How does a small protein hold on to a surface that is both greasy and charged? This site on cytidylate kinase from Rhodospirillales mixes hydrophobic helix faces with acidic and basic side chains, and a binder has to make up for whatever water it strips from them. Here a 70-residue minibinder is varied one swap at a time, each made on the current lead, the best design so far.

Target sequence: MSKSAEIPKDEPRKPVITISRTIGSGGDEVAAQVAERLGIECYSAEILDEIAKRSKVSKKLMISLHEKNRRSGDAWLYSVLSGKHVSKDDYLHFLTLTIRRMSHMGGVICGRGGNIILADCDVLRVRITGSVEVCAKRIAMEDQSSMADAKKKVRDSNQSRGGFVWKMFGKRVNDPLNFDLTINTDSFADFGKVADIIVQALHSMGYGPPPK

Starting binder: MSRRPLTREEREILEREARPFLDRLAANSARDEAAMEELAAELVDLIRRFRKEYGASNEELFQIFLEAGQ

Predicted complex (target, then binder):
């Protein structure tokens, strides 16, 4: 078992939790509540995806990169930014460095294979999921949309998130062997109770006591 | 604690602050581990600062970096 690089001498070690979740499962609400209770940051790793995509479509950026030698140190960065030329290894490298940095001071890290990237670290790996039907019901209420539209959104998101994990890591996003804890939220009305479960799991692992 | 959406002025400030990072990421000609670690650390520091100083949500951070990458 290996740890994050640095623990302050006189402080309890701040926990690291990865959360993989389906939309409509309440996973983002749970992540935010866990982070709040523990006094740690809550990160969405999907933001890296949009940074890369946005830079790819920038006309000004494309012109700037064209003027530089693509065979020097710029080639991997251009590949990350352009999307056409991003090697899987270059993207994974920056993603890995960023997720490990997010974990340095403790954190709840949502998505983008954090559970796989940090598997060799002292981390609680959580999956929060639900059935298409229940997740879609929650989304339809939130969006004021039809159940048909909400189910499509859930299925599309499940496919996209699963596809990312498969493409980048060769693993199934929902494989229970890549998590320490999996919670089906179909029967939970109060996501605070799901956050309670996660905080208690951390206490059992030797992180600081729950706030009670 | 309640969180208010960022104002248009606040979003513009944060977009302006994110742009130099995106420019350095795009212009990085050195391909070594130290340069990549510095960029990753800078990104995380921006995210933490935007959340601490302005209360930016993850969705707002997403939009800020999206717009700053223009």

Every structure and outcome here comes from a model's prediction, and none is measured.

Q: Binder Met36, on helix 2, rests against target Phe94. What is the net effect of M36I?

A: A predicted loss in binding. The variant cannot be placed reliably on the target. Isoleucine is shorter and branches near the backbone, so it may fit less easily than flexible methionine.

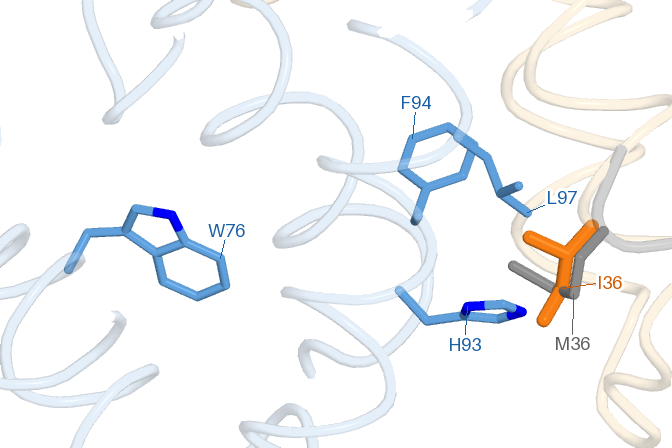
M36I near target His93, Phe94 and Leu97, with the old side chain gray, the new one orange and target residues blue. Throughout, dashed lines are the polar contacts of just the one model drawn; the text counts only contacts that most of the models share.

Q: Binder Leu43, on helix 2, touches target Ile51 and Phe94. Is L43Y stronger, weaker or unchanged?

A: Weaker, the model predicts, with no dependable bound structure. Tyrosine probably brings too much bulk, along with a hydroxyl, into a hydrophobic spot.

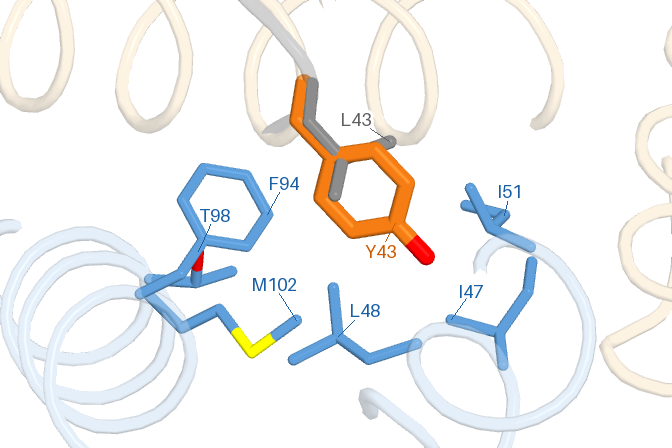
L43Y, overlaid on the earlier design's pose, among target Leu48, Ile51 and Phe94.

Q: Binder Phe65, on helix 3, lies against target Ile47 and Ile51. Does F65W count as a gain in binding?

A: No, it is predicted to lose binding, and its placement is uncertain. The larger indole ring may not fit against the isoleucines.

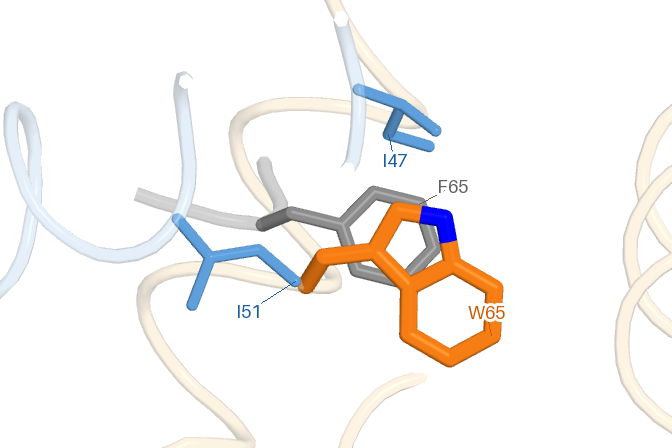
F65W beside target Ile47 and Ile51.

Q: Back at binder Leu43, against target Ile51 and Phe94, does L43M improve the fit?

A: No, modelled binding worsens, and no trustworthy pose emerges. Since both tyrosine and methionine fall short, leucine's compact, branched shape seems to matter as well as its greasiness.

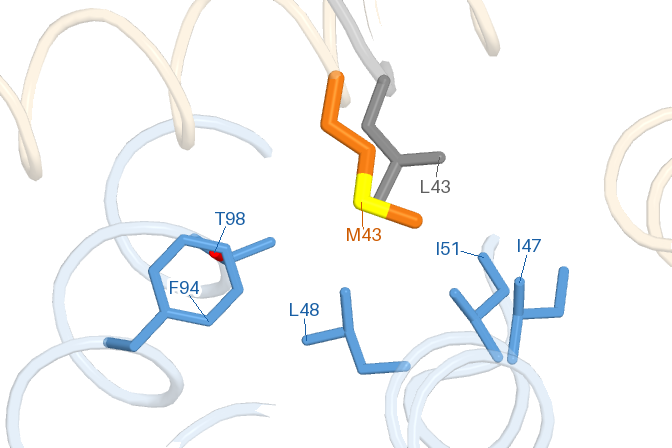
L43M among target Leu48, Ile51 and Phe94.

Q: Binder Ala26, on helix 1, has no consistent target contact. How does A26G bind compared with the current lead?

A: More weakly, by prediction, and without a clear docking position. Contacts don't explain this, though glycine's flexibility could loosen the helix.

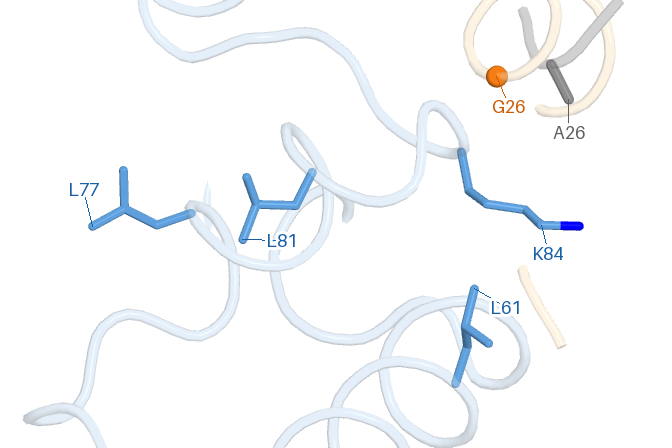
A26G with target Leu77, Leu81 and Lys84.

Q: Binder Val44, on helix 2, nestles among target Tyr43, Arg101 and Met102. What does V44D do to binding overall?

A: The computed result is a net loss, and the bound arrangement is uncertain. Burying a carboxylate probably costs more than the nearby arginine can repay. The starting design remains the current lead.

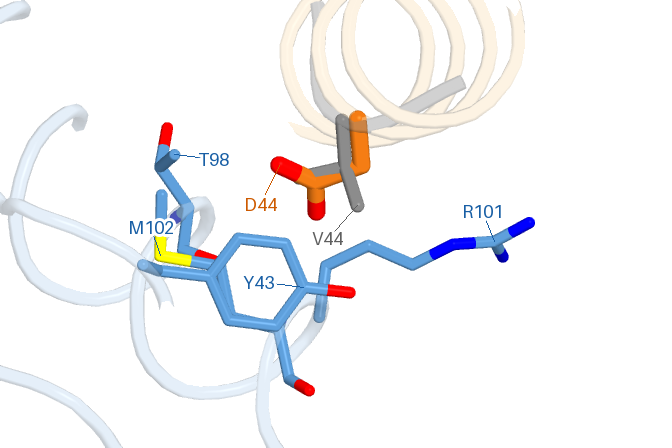
V44D, overlaid on the earlier design's pose, among target Tyr43, Arg101 and Met102.

Q: Binder Leu66, on helix 3, leans on target Arg54 and makes a backbone hydrogen bond to it. Where does L66R belong: stronger, weaker or no change?

A: Far stronger in the prediction, and it becomes the current lead. The new arginine only grazes target Glu50, so direct contacts hardly explain so large a gain. A positive charge near that acid may suit this polar edge better than leucine does.

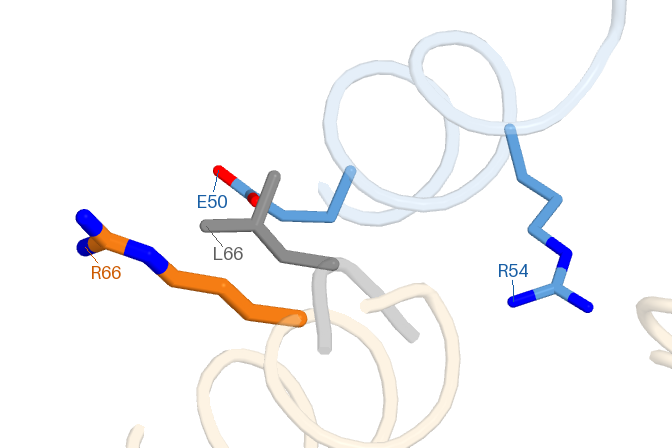
L66R beside target Glu50 and Arg54.

Q: Binder Phe62, on helix 3, now sits against target Glu46, Ile47 and Glu50. Is F62K a gain-of-binding swap?

A: Yes, it gains predicted binding and is carried forward. Lysine keeps those neighbors and adds a salt bridge to target Glu46, while binder Phe65 picks up a backbone hydrogen bond to target Arg54. Lysine's hydrocarbon stem likely preserves the packing while its tip complements the acids.

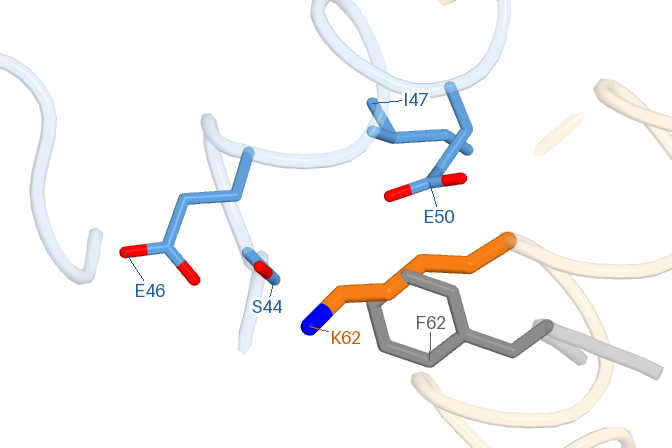
F62K among target Glu46, Ile47 and Glu50.

Q: Binder loop residue Arg31 pairs with target Asp90 in the starting design but has no steady partner in the current lead. Does R31N improve complementarity?

A: No, computed binding is about the same, so arginine stays. Asparagine just brushes target Asp90. Binder Leu43 gains contact with target Leu48, while binder Phe65 and Ala68 lose backbone hydrogen bonds to target Arg54. The charge at this loop position appears dispensable.

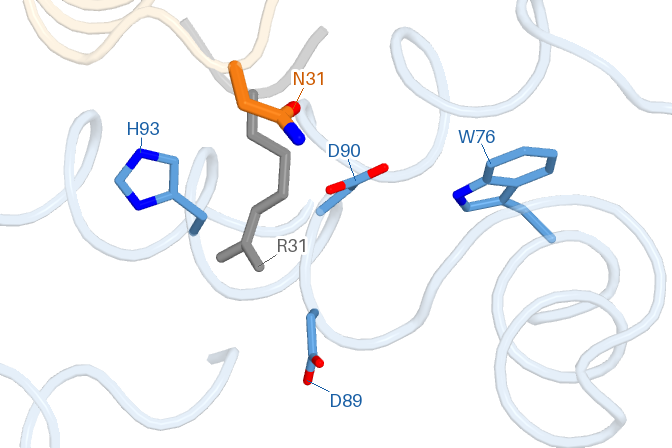
R31N near target Asp89, Asp90 and His93.

Q: Binder Ile47, on helix 2, touches the target's Tyr43 and Ile47. How does I47L compare with the current lead?

A: It is expected to bind about as well, and is not kept. Leucine holds on to target Ile47 but loses target Tyr43. Binder Ala68 also drops its bond to target Arg54, and binder Lys62 nears the like-charged target Arg21. Either branched side chain seems adequate.

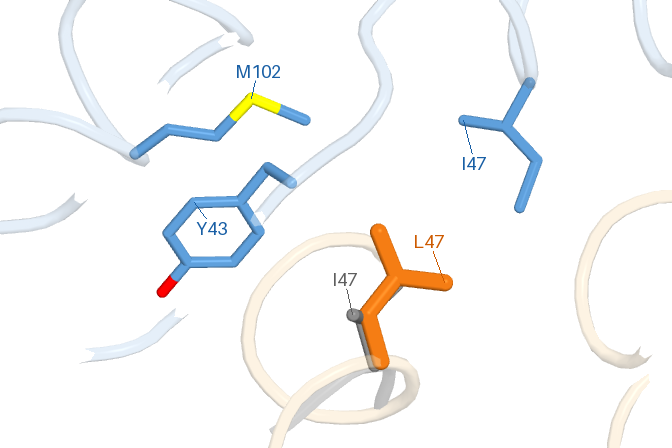
I47L beside target Tyr43, Ile47 and Met102.

Q: Gln70, at the binder's tail, only skims target Arg54. What is the net effect of Q70F?

A: Essentially none is predicted, and the current lead stands. Phenylalanine makes the same glancing contact, probably burying too little of its ring to matter.

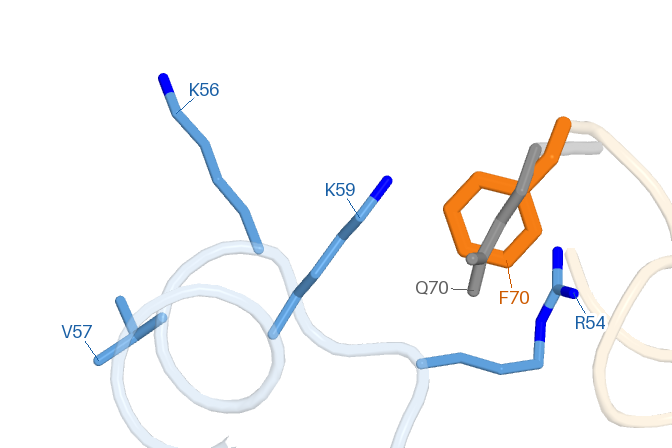
Q70F near target Arg54, Lys56 and Val57.

Q: Binder Phe65 covers target Ile47 and Ile51, with its backbone hydrogen-bonded to target Arg54. Does F65Y come out stronger, weaker or unchanged?

A: Weaker in the model, so phenylalanine stays. Tyrosine still meets both isoleucines but loses the backbone bond, while binder Lys62 gains a hydrogen bond to target Ser44. The same backbone bond vanishes without penalty in the R31N round. Taken with F65W, the likelier reason is that this patch prefers a plain ring without extra bulk or polarity.

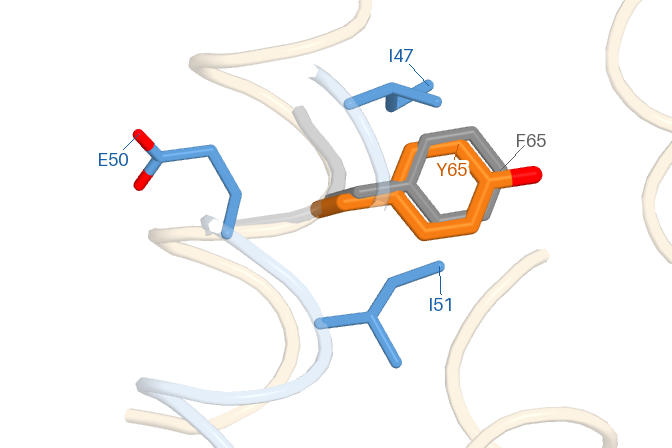
F65Y beside target Ile47, Glu50 and Ile51.

Q: Returning to binder Gln70 and its faint contact with target Arg54, should Q70R be called a gain in binding?

A: No, it is predicted to be neutral and is set aside. Arginine finds no lasting partner, and binder Phe65 and Ala68 lose their backbone bonds to target Arg54. With both a ring and a charge tolerated, this terminal side chain seems to contribute little.

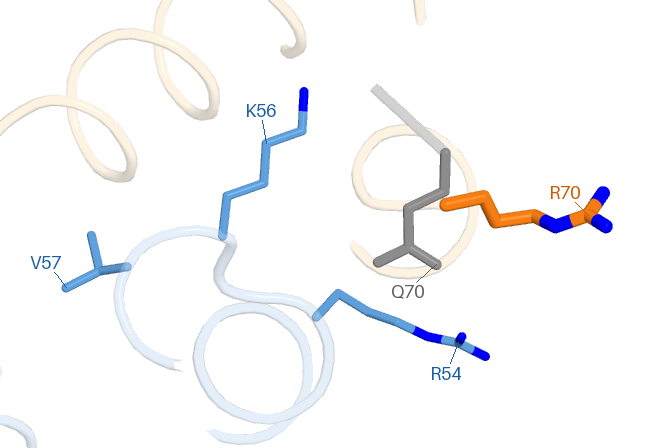
Q70R near target Arg54, Lys56 and Val57.

Q: Binder Asn28 sits in a loop with no regular target contact. Does N28A make a better match to the target?

A: Yes, predicted binding improves, and the swap joins the current lead. The contacts don't say why: alanine has no steady partner either, binder Met36 leaves target Phe94, and binder Phe65 loses its bond to target Arg54. Alanine might favor a useful local backbone shape.

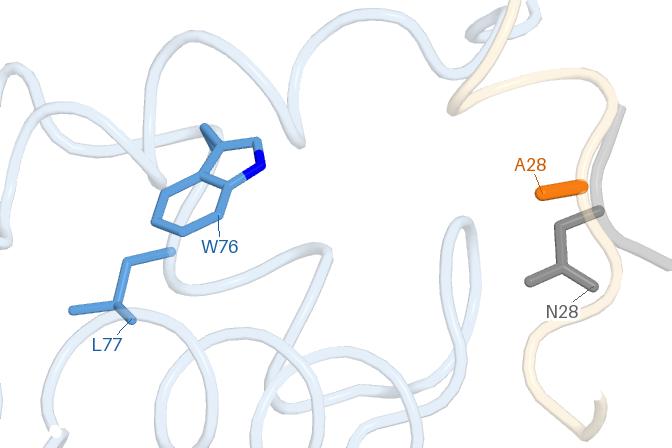
N28A with target Trp76 and Leu77.

Q: Binder Leu25, on helix 1, presses on target Phe94. How does L25Y bind relative to the current lead?

A: About equally, by prediction, so leucine remains. Tyrosine reaches target Ile51 as well as Phe94. Binder Phe21, Leu43 and Arg48 gain packing against target Ile51, Phe94 and Met105, respectively, while binder Lys62 slips off target Glu50. Added contacts need not improve a design, and here the gains and costs may cancel.

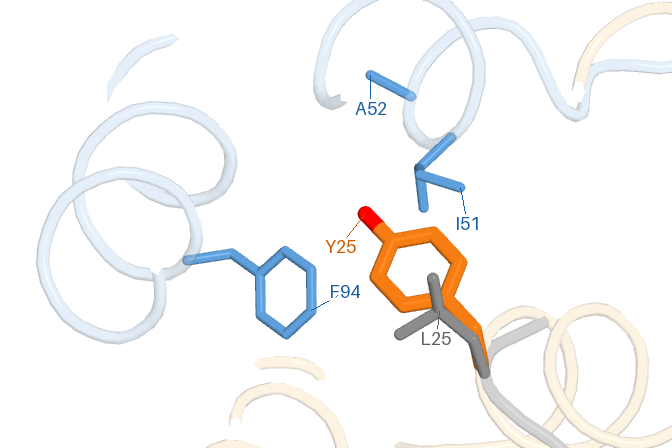
L25Y beside target Ile51, Ala52 and Phe94.

Q: Binder Phe21, on helix 1, makes only light contact with target Ile51. What is the overall effect of F21L?

A: A large loss in predicted binding, and the swap is dropped. Leucine has no stable target contact, and packing shifts elsewhere. Binder Leu43 replaces binder Leu39 against target Phe94, while binder Leu61 and Lys62 replace binder Ile47 against target Ile47. The ring may brace the binder's helices, mattering more than its slight target contact suggests.

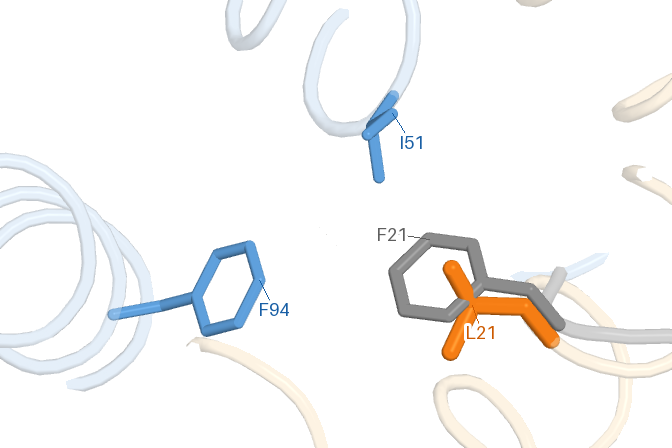
F21L near target Ile51 and Phe94.

The best design of the series combines L66R, F62K and N28A. It ranks far above the start, and its interface is predicted with confidence.

Final binder: MSRRPLTREEREILEREARPFLDRLAAASARDEAAMEELAAELVDLIRRFRKEYGASNEELKQIFREAGQ

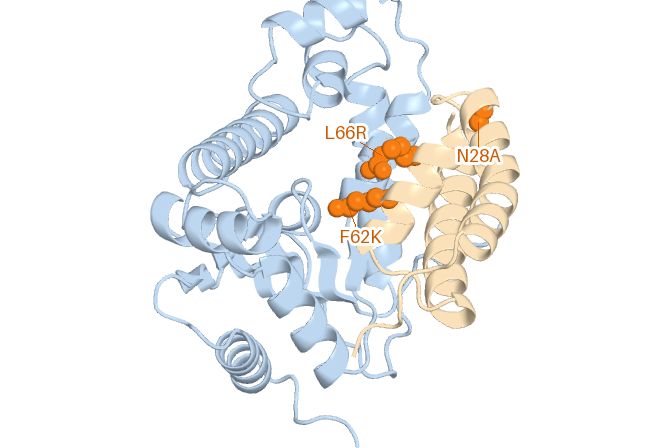
The final complex, with the target pale blue, the binder pale orange and side chains that differ from the start as orange spheres.

So what does this target want? The predictions favor a closely fitted hydrophobic center. Binder Leu43 meets target Leu48 and Ile51, binder Val44 sits among target Tyr43, Arg101 and Met102, and binder Phe65 covers target Ile47 and Ile51. Binder Leu25, Leu39 and Ala40 gather around target Phe94.

Around that center, they favor complementary charge, especially long, positive side chains at binder positions 62 and 66, which in the final model form salt bridges with target Glu46 and Glu50. Binder Arg51 and Asp23 also pair with target Glu41 and Arg54, though no round tests them. In supporting positions on the binder, the model prefers phenylalanine at 21, alanine at 26 and 28, and methionine at 36, while positions 25, 31, 47 and 70 tolerate the swaps tried.

The predictions argue against putting an acid at binder position 44, trading leucine for a longer or bulkier residue at 43, or enlarging the ring at 65. They also caution against assuming that a residue with little target contact is free to change.